Q: The target is a bacterial AAA-type ATPase core domain: MSSGEAKRTLIARALVHEPRTLLLDEPSNALDIGAQMQLRDTMRKLARSGIGILLVTHHVSEIIPEIERVVLLHEGRILADGRKSSILTAEHLSNLFGVTVRLGQNDGYFHLS

The starting design is an 86-residue minibinder: MKESRKKKLERIKKALADGEFHAVIIGPKEFRNSPESLEAIKEVIVEHLLVQMIENGDPSPEPVGFVSEPLSDEFFEEVLRRLKEQ

The predicted pose of the binder on its target:
Amino acid sequence: MSSGEAKRTLIARALVHEPRTLLLDEPSNALDIGAQMQLRDTMRKLARSGIGILLVTHHVSEIIPEIERVVLLHEGRILADGRKSSILTAEHLSNLFGVTVRLGQNDGYFHLS
Amino acid sequence: MKESRKKKLERIKKALADGEFHAVIIGPKEFRNSPESLEAIKEVIVEHLLVQMIENGDPSPEPVGFVSEPLSDEFFEEVLRRLKEQ
């Protein structure tokens, strides 16, 4: 069973109990790019169906368009917590990652350069 | 401080009422390896879920689907314990 198939199985099992919220902790870890795209599509479908998505990640590219709240956390401290449009800035992310970054956006997804 | 906590709770309620049911916690690579970061993550998760339970008018524990690899049973159990201690 591939890592992508295993991840989809874990998600299906979590949904059996009909949760109101799905907590995904680094869910794209060890996935190839195709499986990562499928995972994001799955998260979007679940979000649009009314299931809350609570994502923990170190990749801005995993932030699906339906996510509205962003919490930046560094060394046990909350650096920022609020609406995505206010929190996701090059300045905030440069501080978070400890290097100067540029923040781009395409089709509702973010990328660092 | 009661007023500070009340203001924080009201802000979160407003965000959820405005359709901010979906959230992300972002940190640097391997931030989850720090005990301090894990504690902060748990606090954010519990606070977010608690506000959702209040806004839905359902104070009983509700199932939270948990997808992680690696999954920490201790982490998940602590989140559930804090939710029950409402």
């Amino acid at each position: 069973m591939s890592s992508g198939e295993a991840k989809r199985t874990l998600i299906a099992r979590a949904l059996v109990h009909e949760p109101r919220t799905l907590l995904l902790d680094e869910p794209s870890n060890a996935l190839d790019i195709g499986a990562q795209m499928q995972l994001r599509d799955t998260m979007r479908k679940l979000a649009r169906s009314g299931i809350g998505i609570l994502l923990v990640t170190h990749h801005v590219s995993e932030i699906i368009p339906e996510i509205e709240r962003v919490v930046l956390l560094h060394e046990g401290r909350i650096l920022a917590d609020g609406r995505k449009s206010s929190i996701l800035t090059a300045e905030h992310l440069s501080n978070l990652f400890g290097v100067t970054v540029r923040l781009g956006q395409n089709d509702g997804y973010f990328h660092l350069s | 401080m009661k007023e500070s906590r009340k203001k924080k709770l009201e802000r979160i309620k407003k965000a959820l009422a405005d359709g901010e049911f979906h959230a992300v916690i972002i940190g640097p690579k391997e931030f989850r390896n720090s005990p301090e970061s894990l504690e902060a993550i748990k606090e954010v998760i519990v606070e977010h879920l608690l506000v959702q339970m209040i806004e839905n008018g359902d104070p009983s524990p509700e199932p939270v689907g948990f997808v992680s690899e690696p999954l920490s049973d201790e982490f998940f159990e602590e989140v559930l314990r804090r939710l029950k201690e409402q």

Where do they meet?

A: The binder's first strand pairs with two target strands, around Ile53 to Thr57 and Arg69 to Leu73. Its second strand follows the target's Thr21 to Asp25, and its second helix covers hydrophobic target residues including Leu23, Leu54 and Val71. Every structure and effect on binding here is computed, not measured. Below, substituted residues are the binder's and their contact partners are the target's.

Q: Arg32 forms a salt bridge with Asp25 and touches Glu26 and Val56, while Asn56 rests against the target's Arg20. What is the expected effect of R32L with N56Y?

A: Essentially none, so the starting design remains the running best. Leu32 lies against Val56 and His58, and Tyr56 only grazes Arg20. The salt bridge appears dispensable here, perhaps offset by nonpolar contact.

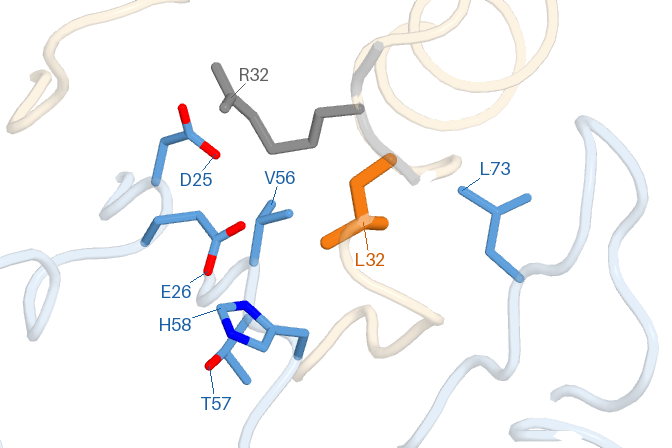
R32L near the target's Asp25, Val56 and His58, with the old side chain gray, the new one orange and target residues blue. Only one of the repeated predictions is pictured each time, with dashes for its possible hydrogen bonds; the description keeps to bonds found in a majority of the models.

Q: Glu36 brushes Gly76, and His48 contacts Leu54 and hydrogen-bonds to Arg69. Do E36R and H48D reduce affinity?

A: No, predicted affinity holds. Arg36 settles against Gly76, and Asp48 keeps Leu54 while forming a salt bridge with Arg69. The binder's Asp18 and Glu20 lose their bridges to Arg83, so gains and losses may cancel.

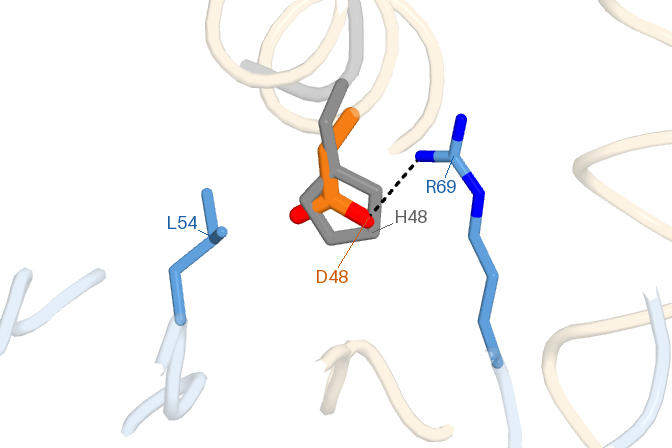
H48D beside the target's Leu54 and Arg69.

Q: Ile12 grazes Arg69, and Glu62 forms a salt bridge with Arg20. What do I12L and E62R do to affinity?

A: In the model, they leave it alone. Leu12 gains contact with Arg69, while Arg62 only skims Glu18, Pro19 and Arg20. This loop's charge pair seems to contribute little.

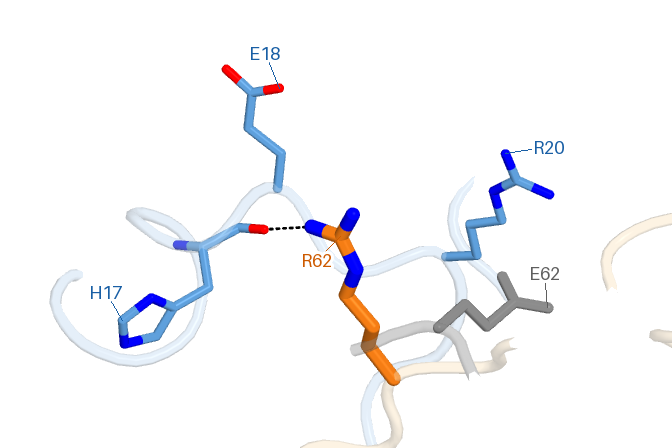
E62R with the target's His17, Glu18 and Arg20.

Q: Glu20 touches Glu68 and pairs with Arg83, and Glu69 pairs with Lys7. Do E20R and E69R improve or worsen binding?

A: Neither; the prediction looks neutral. Both salt bridges disappear, the new Arg20 sits near the like-charged Arg83, and the new Arg69 hardly reaches Asp25. The binder's Leu71 gains a backbone hydrogen bond to Asp25. Exposed charge pairs often add little because water competes for them, which may apply here.

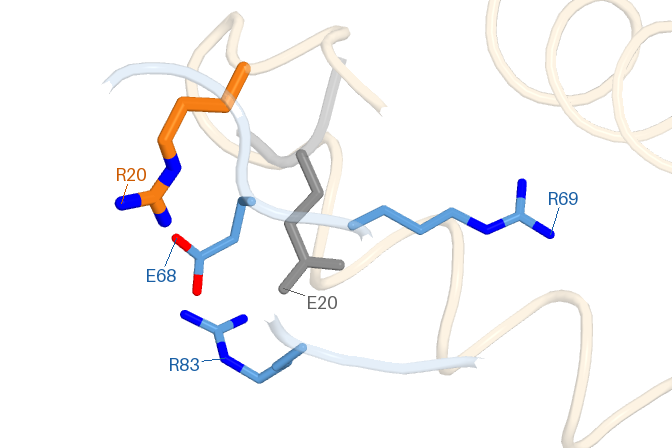
E20R near the target's Glu68, Arg69 and Arg83.

Q: Ala23, in the first strand, makes backbone hydrogen bonds with Ile53 and Leu55 and touches Arg69. Glu36 brushes Gly76. Is binding impaired by A23E with E36Y?

A: Yes, predicted binding is severely impaired, and no reliable complex emerges. Position 36 accepted arginine, so suspicion falls on the larger, charged side chain within the paired strand, though tyrosine could contribute.

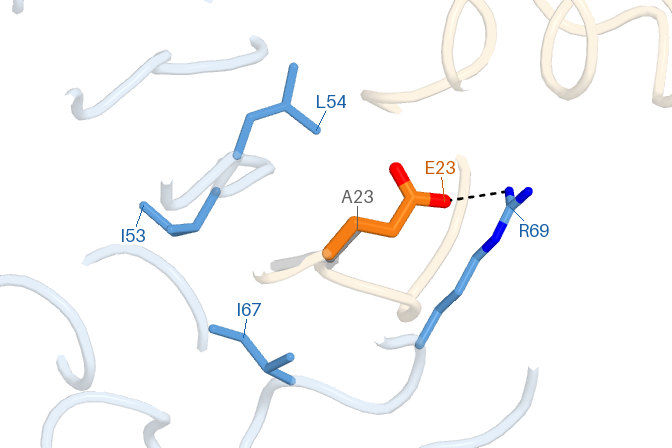
A23E among the target's Ile53, Leu54, Ile67 and Arg69.

Q: Glu20 pairs with Arg83, and Ser68 hydrogen-bonds to Asp25. What should we expect from E20Y with S68R?

A: No appreciable change in predicted binding. Tyr20 spreads across Glu68, Arg69, Gly82 and Arg83, hydrogen-bonding to the Arg83 backbone. Arg68 finds no lasting partner, and the binder's Arg11 loses its bridge to Asp81. The ring's added contact may merely balance these losses.

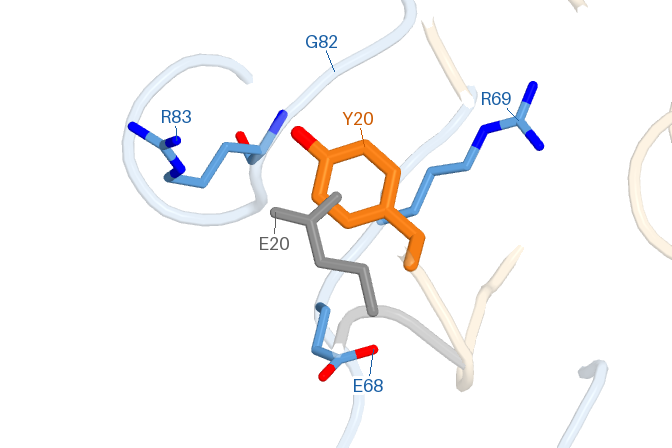
E20Y with the target's Glu68, Arg69, Gly82 and Arg83.

Q: Val24 nestles among Leu55, Ile63, Ile67 and Val70, with backbone bonds to Arg69 and Val71. Pro28 rests on His74 and Leu96. Do V24D and P28E lower affinity?

A: Yes, predicted affinity falls sharply, and the binder's placement becomes uncertain. Burying aspartate among hydrophobic side chains is a likely cause, but replacing the loop's rigid proline may also matter.

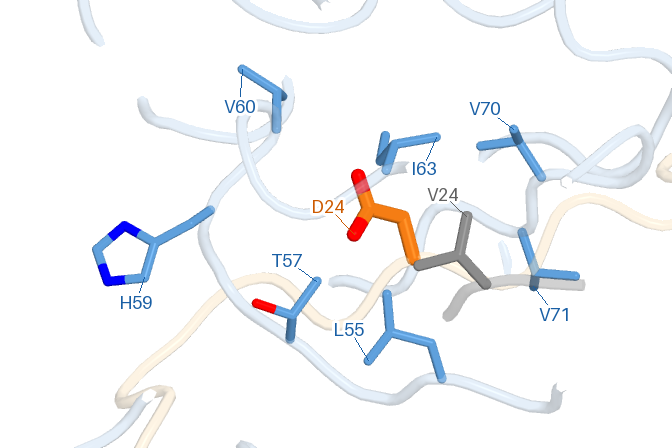
V24D, laid onto the earlier design's pose, near the target's Leu55, Ile63 and Val70.

Q: Ile25 makes backbone bonds with Leu55 and Thr57 and contacts Val56 and Leu73. Ile45, in the second helix, covers Leu23 and Leu54. What happens to affinity with I25F and I45E?

A: It is predicted to drop steeply, with no dependable binding geometry. Phenylalanine may crowd the strand, and glutamate brings charge to a leucine patch. Either could be responsible.

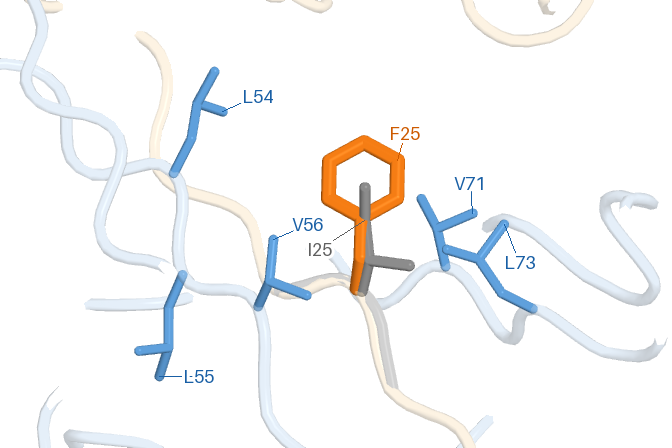
I25F beside the target's Leu54, Val56, Val71 and Leu73.

Q: Glu20 pairs with Arg83, and Pro63 touches Pro19. Is binding better or worse with E20R and P63A?

A: Neither, by the prediction. The binder's Arg20 just brushes Glu68. Ala63 contacts the target's Arg20 and makes backbone hydrogen bonds with it and Thr21. Alanine has the amide hydrogen that proline lacks, which may permit the extra pairing, but no net gain follows.

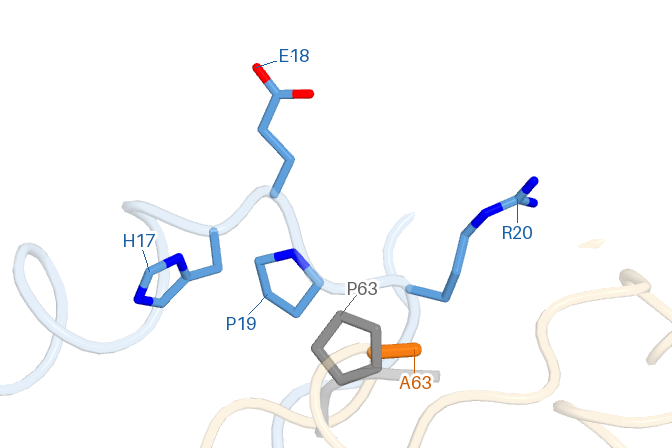
P63A alongside the target's His17 to Arg20.

Q: Ile26 contacts His58, Ile63 and Leu72, with backbone bonds to Val71 and Leu73. Lys29 touches His58. Do I26L and K29E impair binding?

A: No, modelled binding is preserved. Leu26 keeps the backbone bonds and fits against Thr57, His58, Leu72 and Leu96, while Glu29 still touches His58. A similar hydrophobe seems to serve equally well at 26.

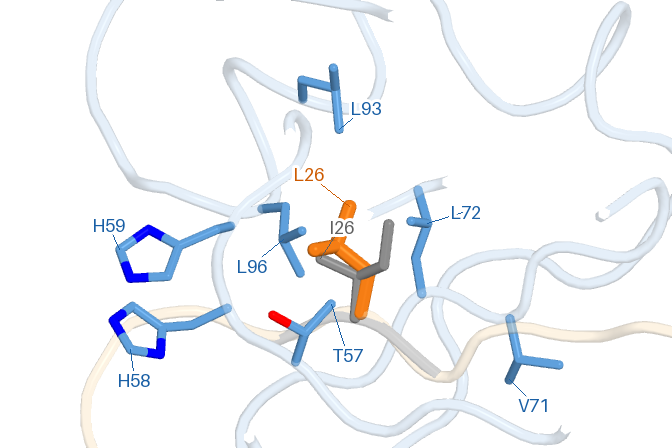
I26L among the target's Thr57, His58, Leu72 and Leu96.

Q: Ile12 grazes Arg69, and Glu20 touches Glu68 and pairs with Arg83. How are I12M and E20D expected to affect binding?

A: They are expected to make little difference. Met12 has no persistent contact, and the shorter Asp20 leaves Arg83 and lies against Arg69. Position 20 has now accepted acidic, basic and aromatic residues, suggesting it carries little of the interface.

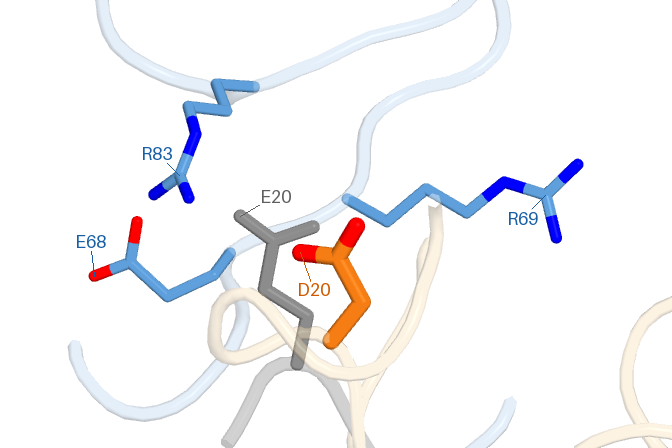
E20D with the target's Glu68, Arg69 and Arg83.

Q: Ser37 hydrogen-bonds to the Gly76 backbone, and Glu62 pairs with Arg20. Do S37A and E62D reduce affinity?

A: No, computed affinity stays about level. Ala37 lacks the hydroxyl and only skims Leu73 and Gly76. Asp62 moves to His17, while the binder's Asn56 picks up a hydrogen bond to Arg20. Both original polar contacts look replaceable.

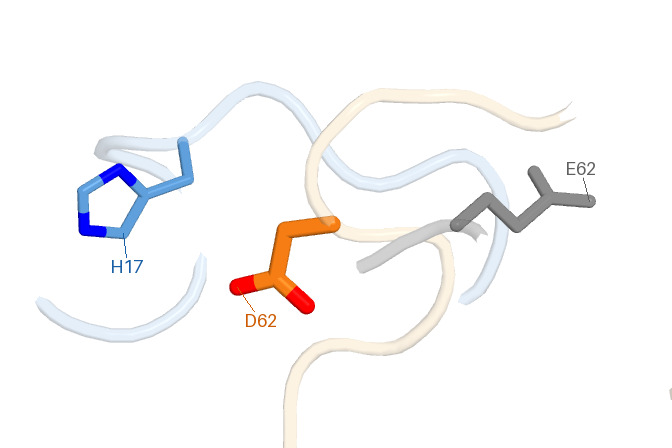
E62D near the target's His17, with the old binder laid onto the new pose.

Q: Phe21 lightly touches Gly52, Ile53 and Glu68, and Ile45 covers Leu23 and Leu54. What do F21V and I45E do to affinity?

A: They greatly reduce it in the prediction, leaving no trustworthy complex. Both candidates carrying I45E fare this way, which points to charge on the leucine patch. It never appears alone, however, and Phe21 might support the binder's own fold.

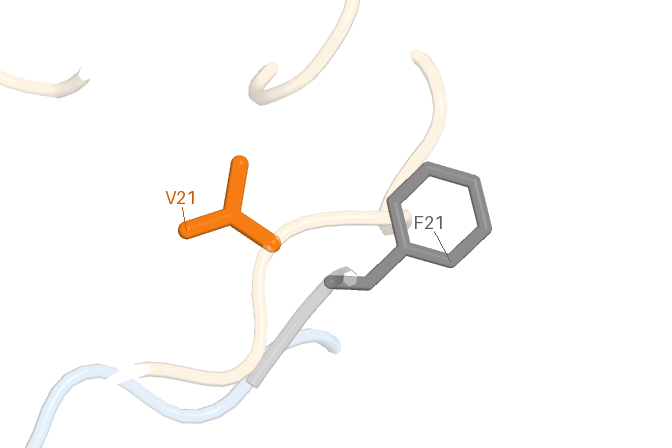
F21V, with no target residue close enough to be drawn.

Q: Pro63 touches Pro19, and Val64 grazes Pro19, Thr21 and Leu23. Do P63A and V64F help or hurt binding?

A: Neither; they are predicted to be neutral. Ala63 again makes backbone bonds with Arg20 and Thr21, Phe64 leans on Thr21, and the binder's Asp18 loses its bridge to Arg83. Extra contact in this loop seems to buy little.

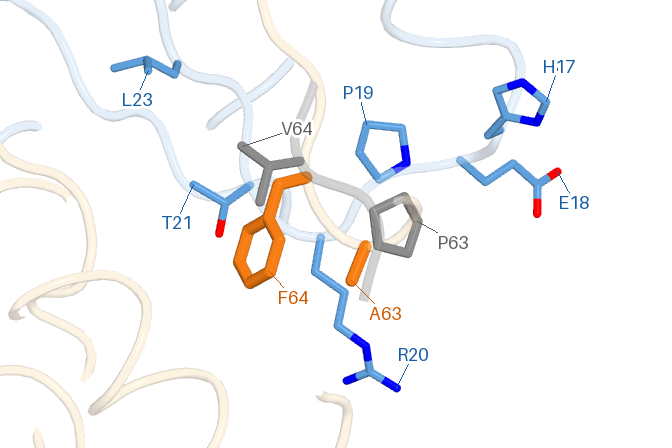
P63A and V64F beside the target's Pro19, Arg20, Thr21 and Leu23.

Q: Gly27 ends the first strand with a backbone bond to Thr57, and Ile54 has no regular target contact. Is binding impaired by G27I with I54R?

A: Not at all; predicted binding is enhanced, and this candidate becomes the running best, carrying both substitutions forward. Ile27 keeps the backbone bond and adds contact with Leu73, while Arg54 stays off the target. Nearby contacts shift, with the binder's Pro28 leaving His74 and Phe31 leaving Val56. A strand-favoring hydrophobe against Leu73 is a plausible explanation, though neither substitution is tested alone.

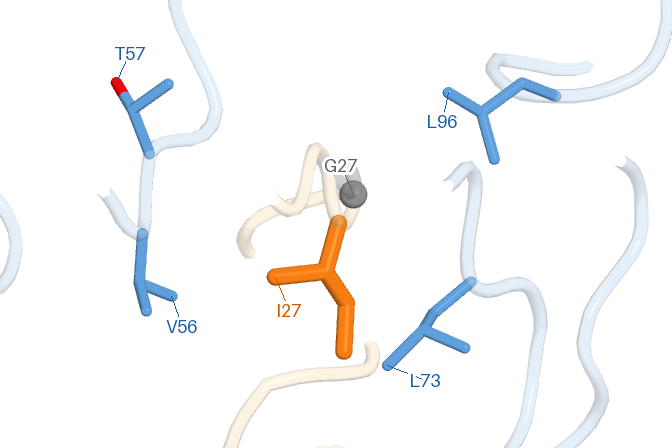
G27I with the target's Val56, Thr57, Leu73 and Leu96.

Q: In the running best, Pro28 rests on Leu96 and Phe97, and Arg32 forms salt bridges with Asp25 and Glu26. What is the expected effect of P28Y with R32A?

A: They are expected to diminish binding greatly, with no convincing docked structure. Both proline replacements belong to badly faring candidates, so its shape may matter. Leucine was tolerated at 32 in the starting design, but the smaller alanine cannot be cleared of blame here.

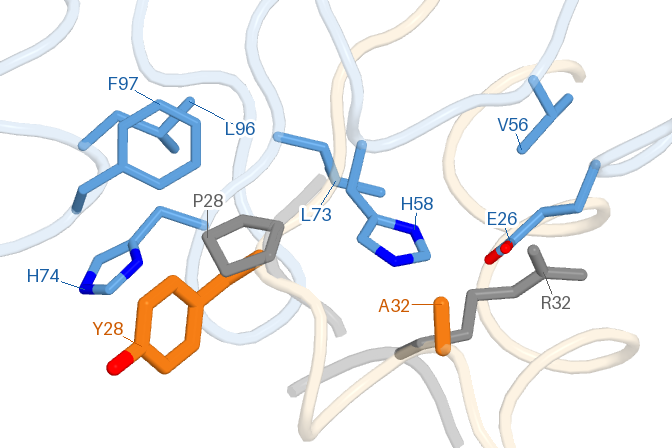
P28Y and R32A near the target's Glu26, His58, Leu96 and Phe97.

Q: Phe31 lies against His74 and Glu75, and Leu71 touches Asp25 and hydrogen-bonds to it through the backbone. Do F31Q and L71N reduce affinity?

A: No, they raise predicted affinity, and both join the running best. Gln31 keeps its neighbors and adds hydrogen bonds to His74 and the Glu75 backbone. Asn71 makes no lasting contact, while the binder's Phe66 gains Asp25 and Val67 gains Leu10. An amide probably suits this polar turn better than a phenyl ring, although L71N may share the credit.

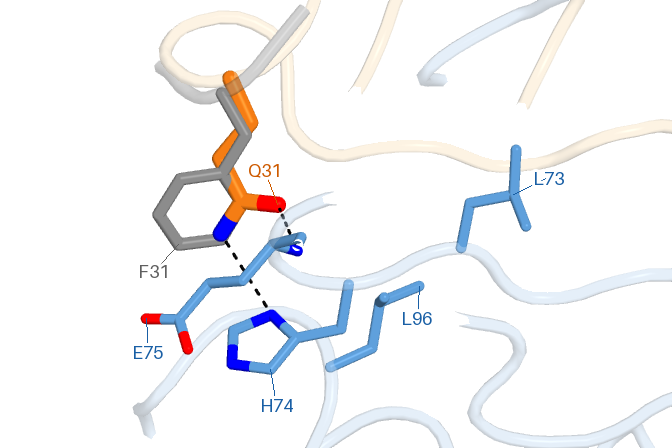
F31Q beside the target's Leu73, His74 and Glu75.

Q: Val24 sits among Leu55, Ile63, Ile67 and Val70, and Ile26 now contacts Leu72 and Leu96. What do V24A and I26L do to affinity?

A: They leave the prediction about where it is, so neither is kept. Both retain their backbone bonds. Ala24 loses Val70, while Leu26 additionally reaches Thr57 through Val60 and Phe97, perhaps compensating. Set against the aspartate candidate, this suggests that staying nonpolar matters more at 24 than exact size.

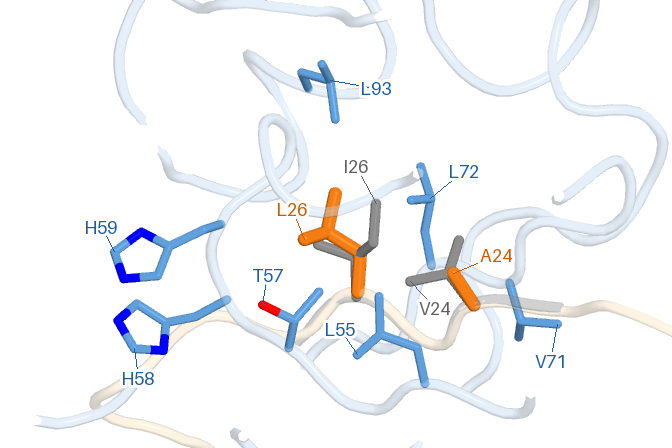
V24A and I26L among the target's Leu55, Thr57, His58 and Leu72.

Q: Which design is best overall?

A: The one carrying G27I, I54R, F31Q and L71N, which is predicted to bind better than the start and has a confidently modelled interface: MKESRKKKLERIKKALADGEFHAVIIIPKEQRNSPESLEAIKEVIVEHLLVQMRENGDPSPEPVGFVSEPNSDEFFEEVLRRLKEQ

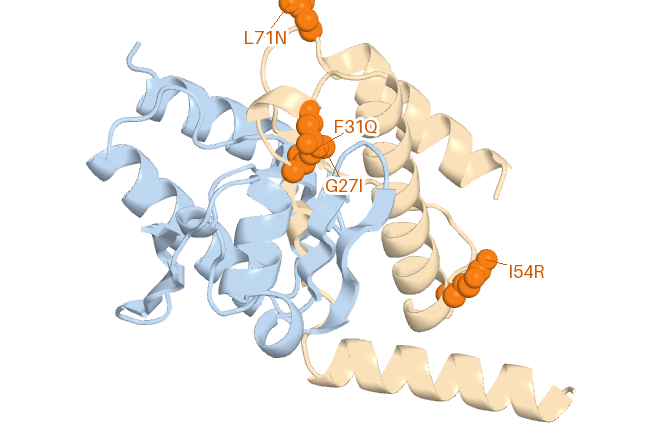
The final complex, with the target pale blue, the binder pale orange and side chains that differ from the start as orange spheres.

Q: What does this target want from a binder?

A: The predictions favor backbone pairing through binder positions 22 to 27, supported by 65 and 67. Along the first strand they favor a small residue at 23, a compact nonpolar one at 24, isoleucine at 25, and isoleucine or leucine at 26. In the second helix, Ile45 covers the target's Leu23 and Leu54 and is best kept hydrophobic.

The improved designs keep Pro28 against the target's Leu96 and Phe97, add isoleucine at 27 against its Leu73, and then glutamine at 31 to bond with its His74 and Glu75. Binder positions 12, 20, 62 and 63 are permissive, and rearranging peripheral salt bridges changes little.

The predictions argue against acidic residues at binder positions 23, 24 and 45, a bulky ring at 25, and replacing Pro28. Because all substitutions come in pairs, each of these preferences remains an inference.